Mutating a minibinder against guanylate kinase

The target was guanylate kinase from Mycoplasmatota: MGSRKLGKLFIISGPSGVGKGAIIERLLSNKELNLIFSISHTTRSRRSNEVDGVNYFFITKEQFRLNIESGKMLEYAQFFDNYYGTSKEWVENRLREGRNVLLEIETIGFKQMLEKKIDLVSIFIAPPSMQELEDRLKNRGTESGQDVKIRLEKATSEMEDSALFQHVVVNDILEDAVREIEGIFLSQVLNEN

The starting minibinder was: VSLDRLRRVFRRYAGYYAPEDALIDFRDIFQDGGMGLDLDAIPDAELGRMLIEFRREWLRFHP

Predicted complex (target, then binder):
Amino acid sequence: MGSRKLGKLFIISGPSGVGKGAIIERLLSNKELNLIFSISHTTRSRRSNEVDGVNYFFITKEQFRLNIESGKMLEYAQFFDNYYGTSKEWVENRLREGRNVLLEIETIGFKQMLEKKIDLVSIFIAPPSMQELEDRLKNRGTESGQDVKIRLEKATSEMEDSALFQHVVVNDILEDAVREIEGIFLSQVLNEN
Amino acid sequence: VSLDRLRRVFRRYAGYYAPEDALIDFRDIFQDGGMGLDLDAIPDAELGRMLIEFRREWLRFHP
């Protein structure tokens, strides 16, 4: 047992279209970071192309409500009658095993975690400008101009919440943003030792 | 209710196509999941309004 090093909890947030997915893929592929990506719990029905324990942990609404009442959720959100959230036990177990946990959440979920005073490292990924974010959203090709407007309204609110994060990283050039985040993560791991 | 009907109604009243995932979520939530509504019994105009409102919330929740 001895002096096993505990893992760190790393939070990434940022508006839709900023490039979080590409950054996260690069971070997870860097074995030096020893990251495991957090898997959310949900009460939504599993789709045929989804796998329990891979895409989500699929649980019942009754189970999720019991988890909320028992303080077993680090954060959660509701979409109509469905819940999504992060299990406290799952995260803590990975940290005790010495794995660093990477958690992608929205700023509302992050605010819930701040209330709990958890030892964490938080990064907000920002676009170079709102115009660049709009251009990136339009280039997805899956959404109308009206849909893009709705996403930009949400992004504006999320940018206001960036001040709550320990680090703000601008994703202009992907490689530069990845290197900056890698530097932050490595400095946190080295400083804890 | 069929996804074909949801797709046609959304296009008629919104003027563009919703992604299939949003239509599947709508049906799961309102018909098959917790709400249990008979969507086949709802007239197209009312169904269209419900779909448009749902699409707005869907966008705010899904990245």

Every structure and outcome here was computed, and none was measured.

Round 1 put tyrosine in place of Phe61, in the binder's third helix. In this variant, the predicted bond with the target was far weaker than in the starting design, which remained the running best. Phe61 had nestled against the target's Ala77, Gln78, Phe79 and Tyr84, whereas the variant could not be placed reliably. Perhaps that site had no room for an added hydroxyl.

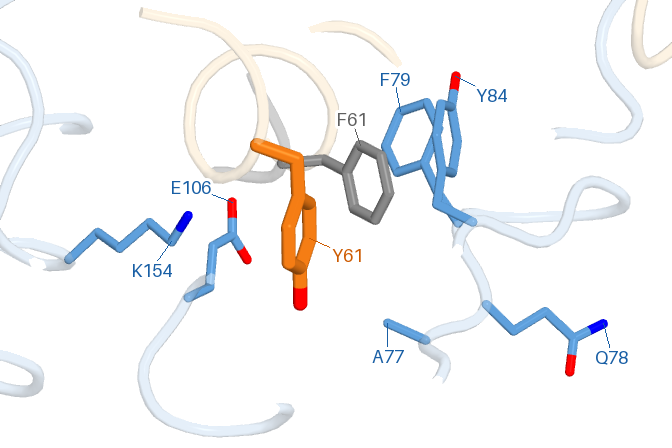
Tyrosine (orange) in place of Phe61 (gray), with target residues in blue, including Ala77, Gln78, Phe79 and Tyr84. Each close-up shows one of several predicted models, with close polar atoms joined by dashes; only those that persist from model to model count as bonds in the text.

Round 2 put isoleucine in place of Phe30, in the second helix, and leucine in place of His62, in the tail. Together they sharply reduced predicted binding. Phe30 had rested on target Phe80, and His62 on target Phe79. The variant's position was uncertain. Both mutations removed rings, and either could have been responsible.

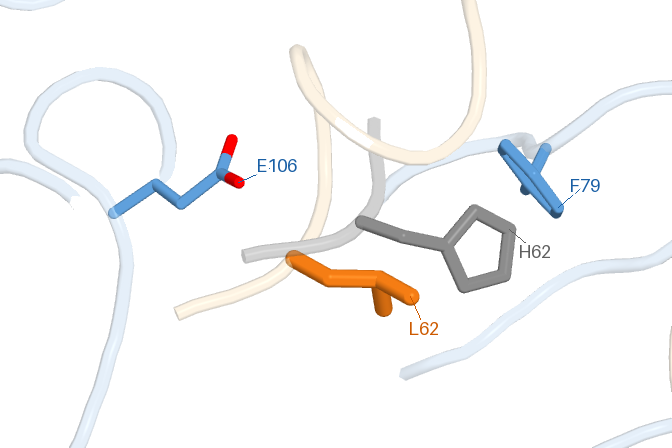
Leucine in place of His62, with target Phe79 and Glu106.

Round 3 put methionine in place of Phe54 and proline in place of Arg55, both in the third helix. This variant was predicted to be a far weaker binder than the running best. Phe54 had lain against target Phe79 and Phe80, and Arg55 had formed a salt bridge with target Asp147. No dependable complex emerged, possibly because the ring was lost or proline disrupted the helix.

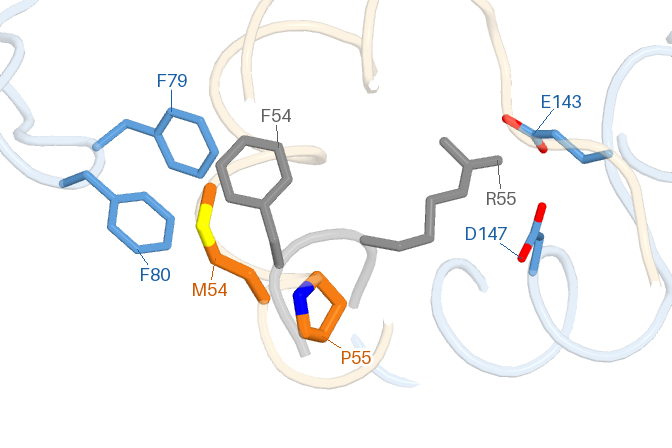
Methionine in place of Phe54 and proline in place of Arg55, overlaid on the earlier complex, with target Phe79, Phe80 and Asp147.

Round 4 put tryptophan in place of Asp25, in the second helix, and glutamate in place of Gly34, in the following loop. In the model, the variant seemed to bind less strongly than the running best. Asp25 had paired with target Arg47, and the Gly34 backbone had hydrogen-bonded to target Asp81. The new contacts were unresolved, but losing the charge pair or glycine's flexibility could have mattered.

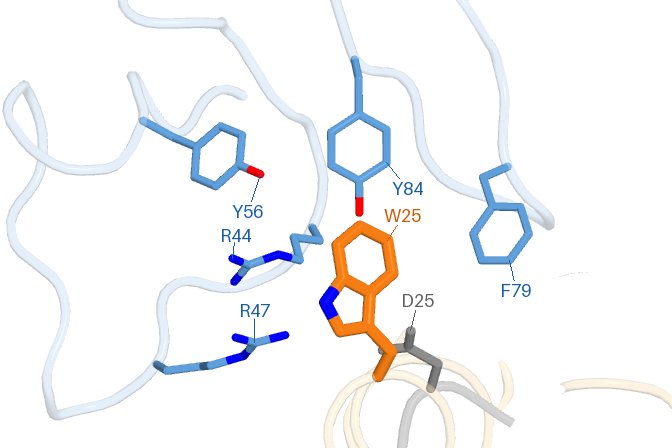
Tryptophan in place of Asp25, with target residues including Arg44 and Arg47.

Round 5 put tryptophan in place of Arg60, in the third helix. With it installed, the binder was predicted to be superior and became the running best. Arginine had leaned on target Ile150. Tryptophan lay instead against target Glu153 and Lys154, keeping the backbone hydrogen bond to the latter. Its broad ring probably suited the hydrocarbon stretches of those long side chains.

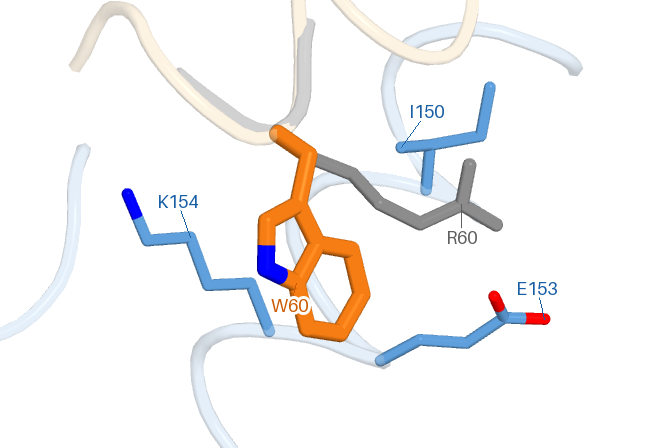
Tryptophan in place of Arg60, with target Ile150, Glu153 and Lys154.

Round 6 put tryptophan in place of Asp21, in the second helix, and methionine in place of Arg56, in the third. The modelled association seemed to deteriorate greatly. Asp21 had only grazed target Arg47, while Arg56 had rested on target Ile150. With no trustworthy placement for the variant, these contacts did not explain so large a loss.

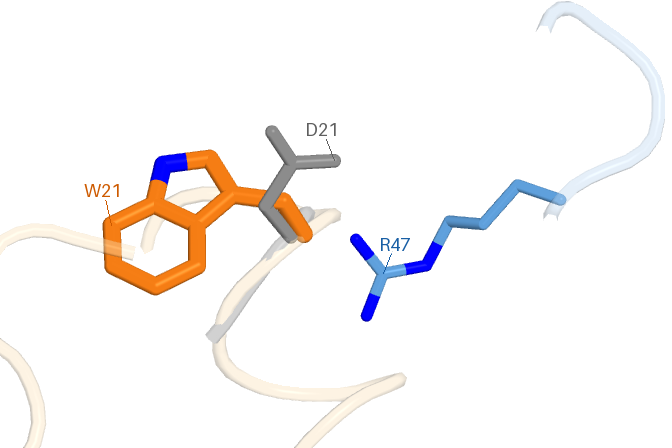
Tryptophan in place of Asp21, overlaid on the earlier complex, with target Arg47.

Round 7 put aspartate in place of Phe54 and phenylalanine in place of Arg56. The computed bond with the target was far weaker than in the running best. The old residues had met target Phe79, Phe80 and Ile150, and the new arrangement was unclear. A charge facing two phenyl rings was a plausible liability, though neither mutation was tested alone.

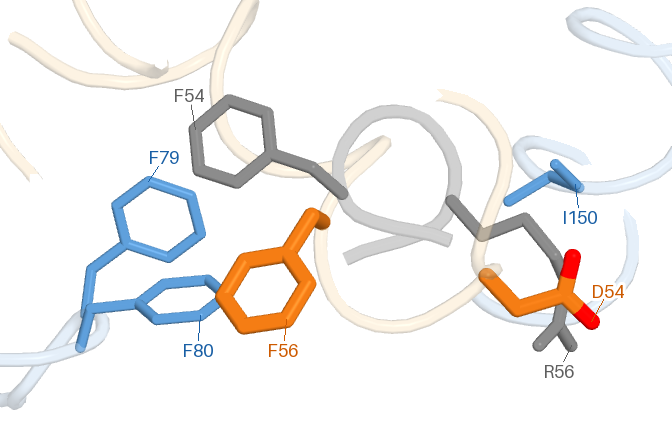
Aspartate in place of Phe54 and phenylalanine in place of Arg56, overlaid on the earlier complex, with target Phe79, Phe80 and Ile150.

Round 8 put lysine in place of Tyr16, in a loop, and tyrosine in place of Phe61. Their effect was to reduce predicted binding severely. Tyr16 had touched target Ser144 and hydrogen-bonded to target Asp147, but the variant found no convincing position. Given round 1, Tyr61 alone could have accounted for the loss.

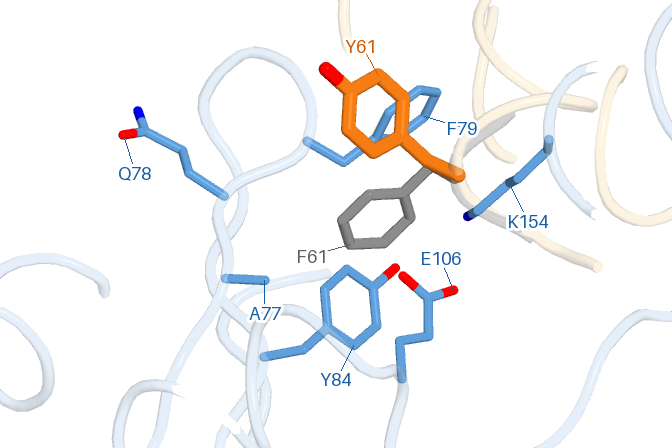
Tyrosine in place of Phe61, with target residues including Ala77, Gln78, Phe79 and Tyr84.

Round 9 put glutamate in place of Ile24, in the second helix, and proline in place of Phe61. The variant was computed to be a much weaker binder. Ile24 had pressed against target Arg47, and the new contacts could not be assigned. Proline removed the ring beside target Phe79 and Tyr84 and may have distorted the helix, although glutamate's share was unknown.

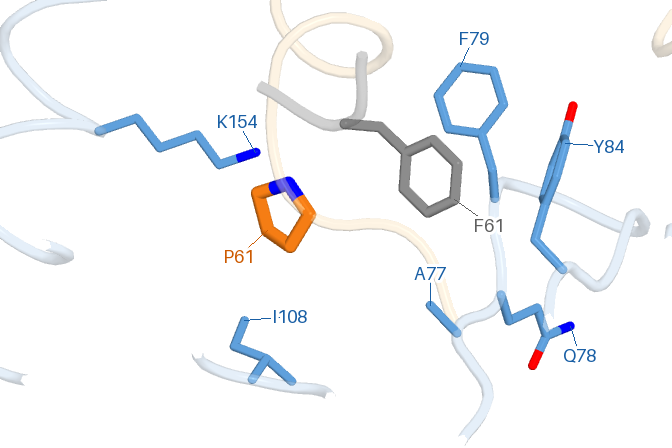
Proline in place of Phe61, overlaid on the earlier complex, with target residues including Phe79 and Tyr84.

Round 10 put tyrosine in place of Glu57, in the third helix. In the prediction, this variant seemed to bind far less strongly than the running best. Glu57 had sat against target Phe80, and the variant had no reliable fit. Even beside an aromatic target residue, another ring may have been too bulky.

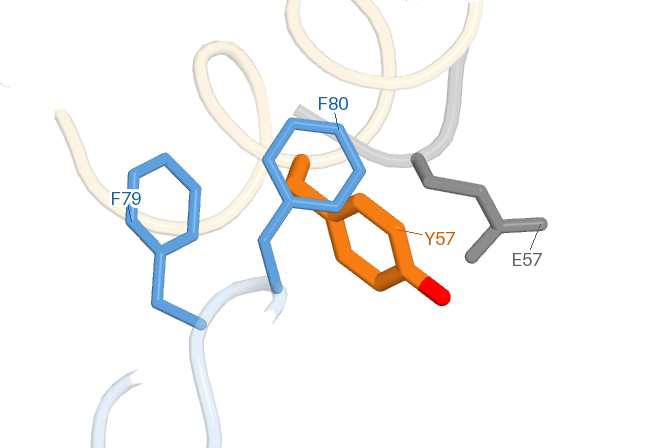
Tyrosine in place of Glu57, with target Phe79 and Phe80.

Round 11 put glutamate in place of both Tyr16 and Arg55. With these installed, the binder was predicted to be about equivalent, and the running best stayed. Glu16 hydrogen-bonded to target Ser144 but lost tyrosine's contact with target Asp147, while Glu55 turned the salt bridge with that aspartate into a meeting of like charges. The bridge was apparently dispensable, unless Glu16 compensated.

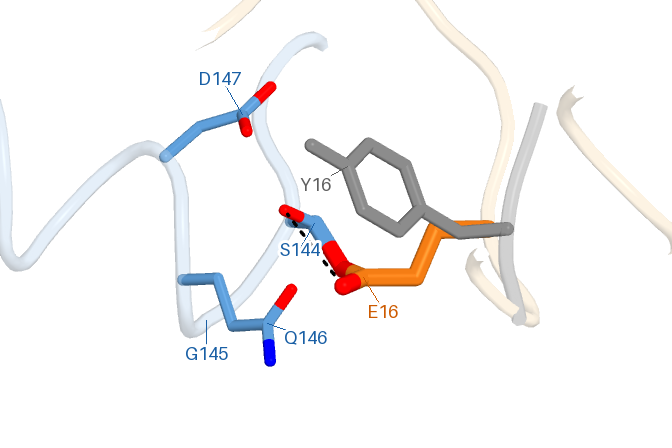
Glutamate in place of Tyr16, with target Ser144, Gly145, Gln146 and Asp147.

Round 12 put histidine in place of Pro19, in a loop, and phenylalanine in place of His62. The modelled association seemed to improve, and both mutations joined Trp60 in the running best. Pro19 had made no lasting contact, and His19 just brushed target Glu143. Phe62 kept the contact with target Phe79 and the backbone hydrogen bond to target Arg151, and also reached target Tyr84. Wider aromatic packing may have helped, but the mutations were not separated.

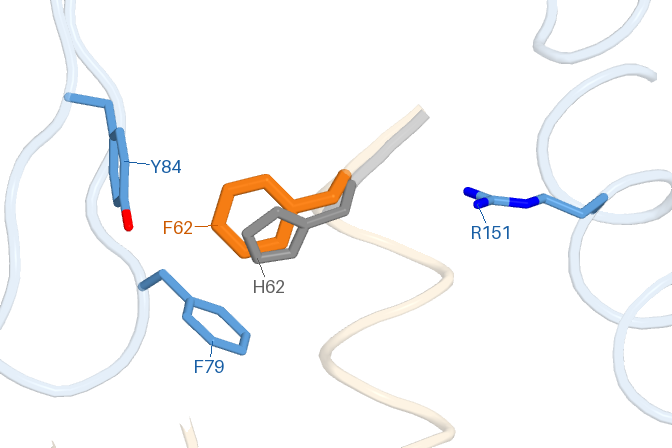
Phenylalanine in place of His62, with target Phe79, Tyr84 and Arg151.

Round 13 put glycine in place of Asp28, in the second helix, and lysine in place of Arg55. The predicted bond was far weaker than in the running best. Asp28 had skimmed target Arg44, Ser45 and Asn82, and Arg55 had paired with target Asp147. The new interface was uncertain. Since lysine preserved the charge, loosening of the helix by glycine was one possible cause.

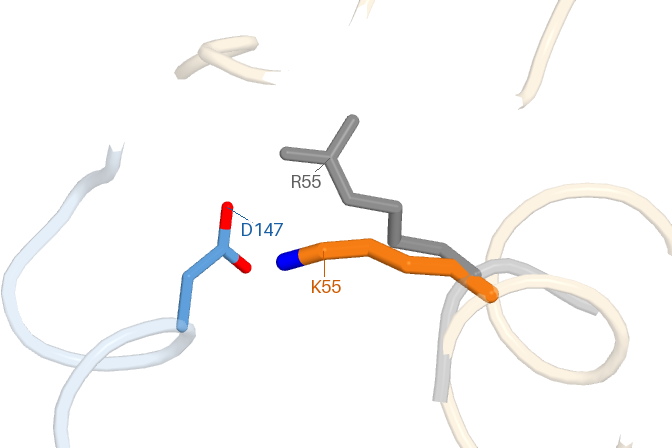
Lysine in place of Arg55, overlaid on the earlier complex, with target Asp147.

Round 14 put valine in place of Phe54. This mutation alone greatly reduced predicted binding and left no well-defined complex. Valine, short and less suited to helices, probably could not span target Phe79 and Phe80 as the ring had.

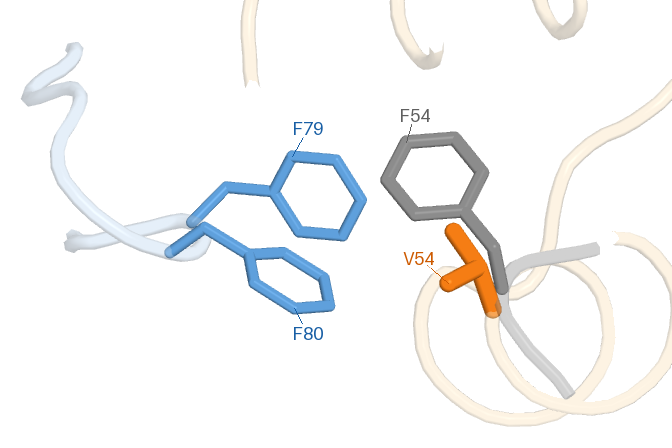
Valine in place of Phe54, overlaid on the earlier complex, with target Phe79 and Phe80.

Round 15 put arginine in place of Tyr16 and tyrosine in place of Arg55. The variant was predicted to be a stronger binder and became the running best. Tyr16 had touched target Ser144, Gln146 and Asp147, hydrogen-bonding only to the aspartate. Arg16 hydrogen-bonded to the first two and formed a salt bridge with the third. Tyr55 scarcely reached that aspartate, and binder Pro63 lost its backbone hydrogen bond to target Arg151. Arginine's polar contacts may have outweighed these losses, though neither mutation was isolated.

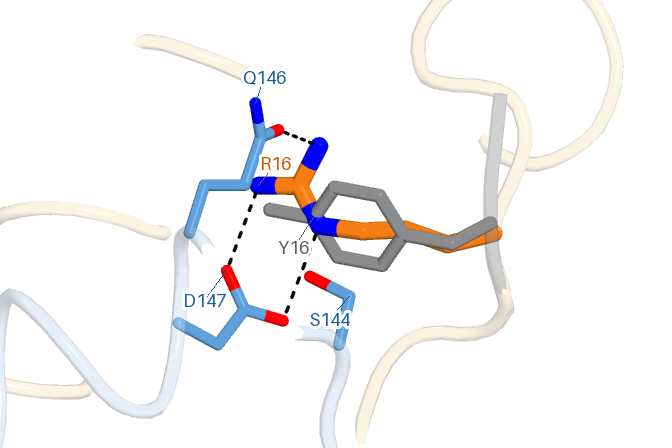
Arginine in place of Tyr16, with target Ser144, Gln146 and Asp147.

The overall best carried Arg16, His19, Tyr55, Trp60 and Phe62, and was predicted to bind far better than the start: VSLDRLRRVFRRYAGRYAHEDALIDFRDIFQDGGMGLDLDAIPDAELGRMLIEFYREWLWFFP

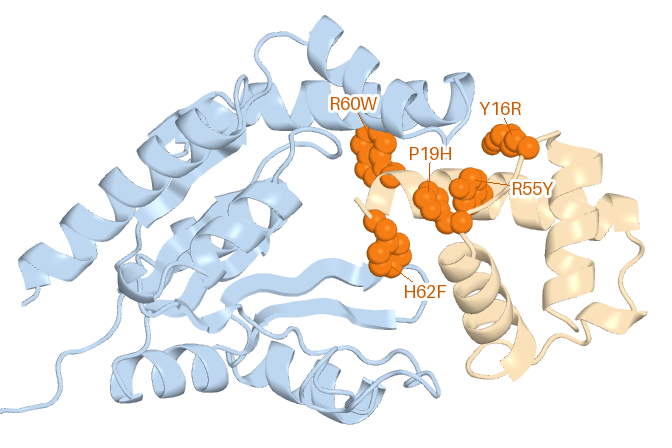
The final complex, with the target pale blue, the binder pale orange and the mutated side chains as orange spheres.

The predictions favored a hydrophobic, largely aromatic face against the target's Phe79, Phe80 and Tyr84, supplied by binder Ile29, Phe30, Phe54, Trp58, Phe61 and Phe62. The case for phenylalanine was clearest at 54 and 61, where every variant with a replacement fared far worse. Nearby, tryptophan at binder position 60, against target Glu153 and Lys154, gave the only gain traced to a single mutation.

Around that face, the favored design offered complementary polar groups: binder Asp21 and Asp25 for target Arg47, binder Arg16 for target Ser144, Gln146 and Asp147, and, in the final model, hydrogen bonds from binder His19 and Asp28 to target Glu143 and Ser45, respectively. Binder position 55 did not need a positive charge, at least when position 16 changed with it. The predictions argued against tyrosine at binder positions 57 or 61 and valine at 54 and, less directly, against introducing proline or glycine into the contacting helices.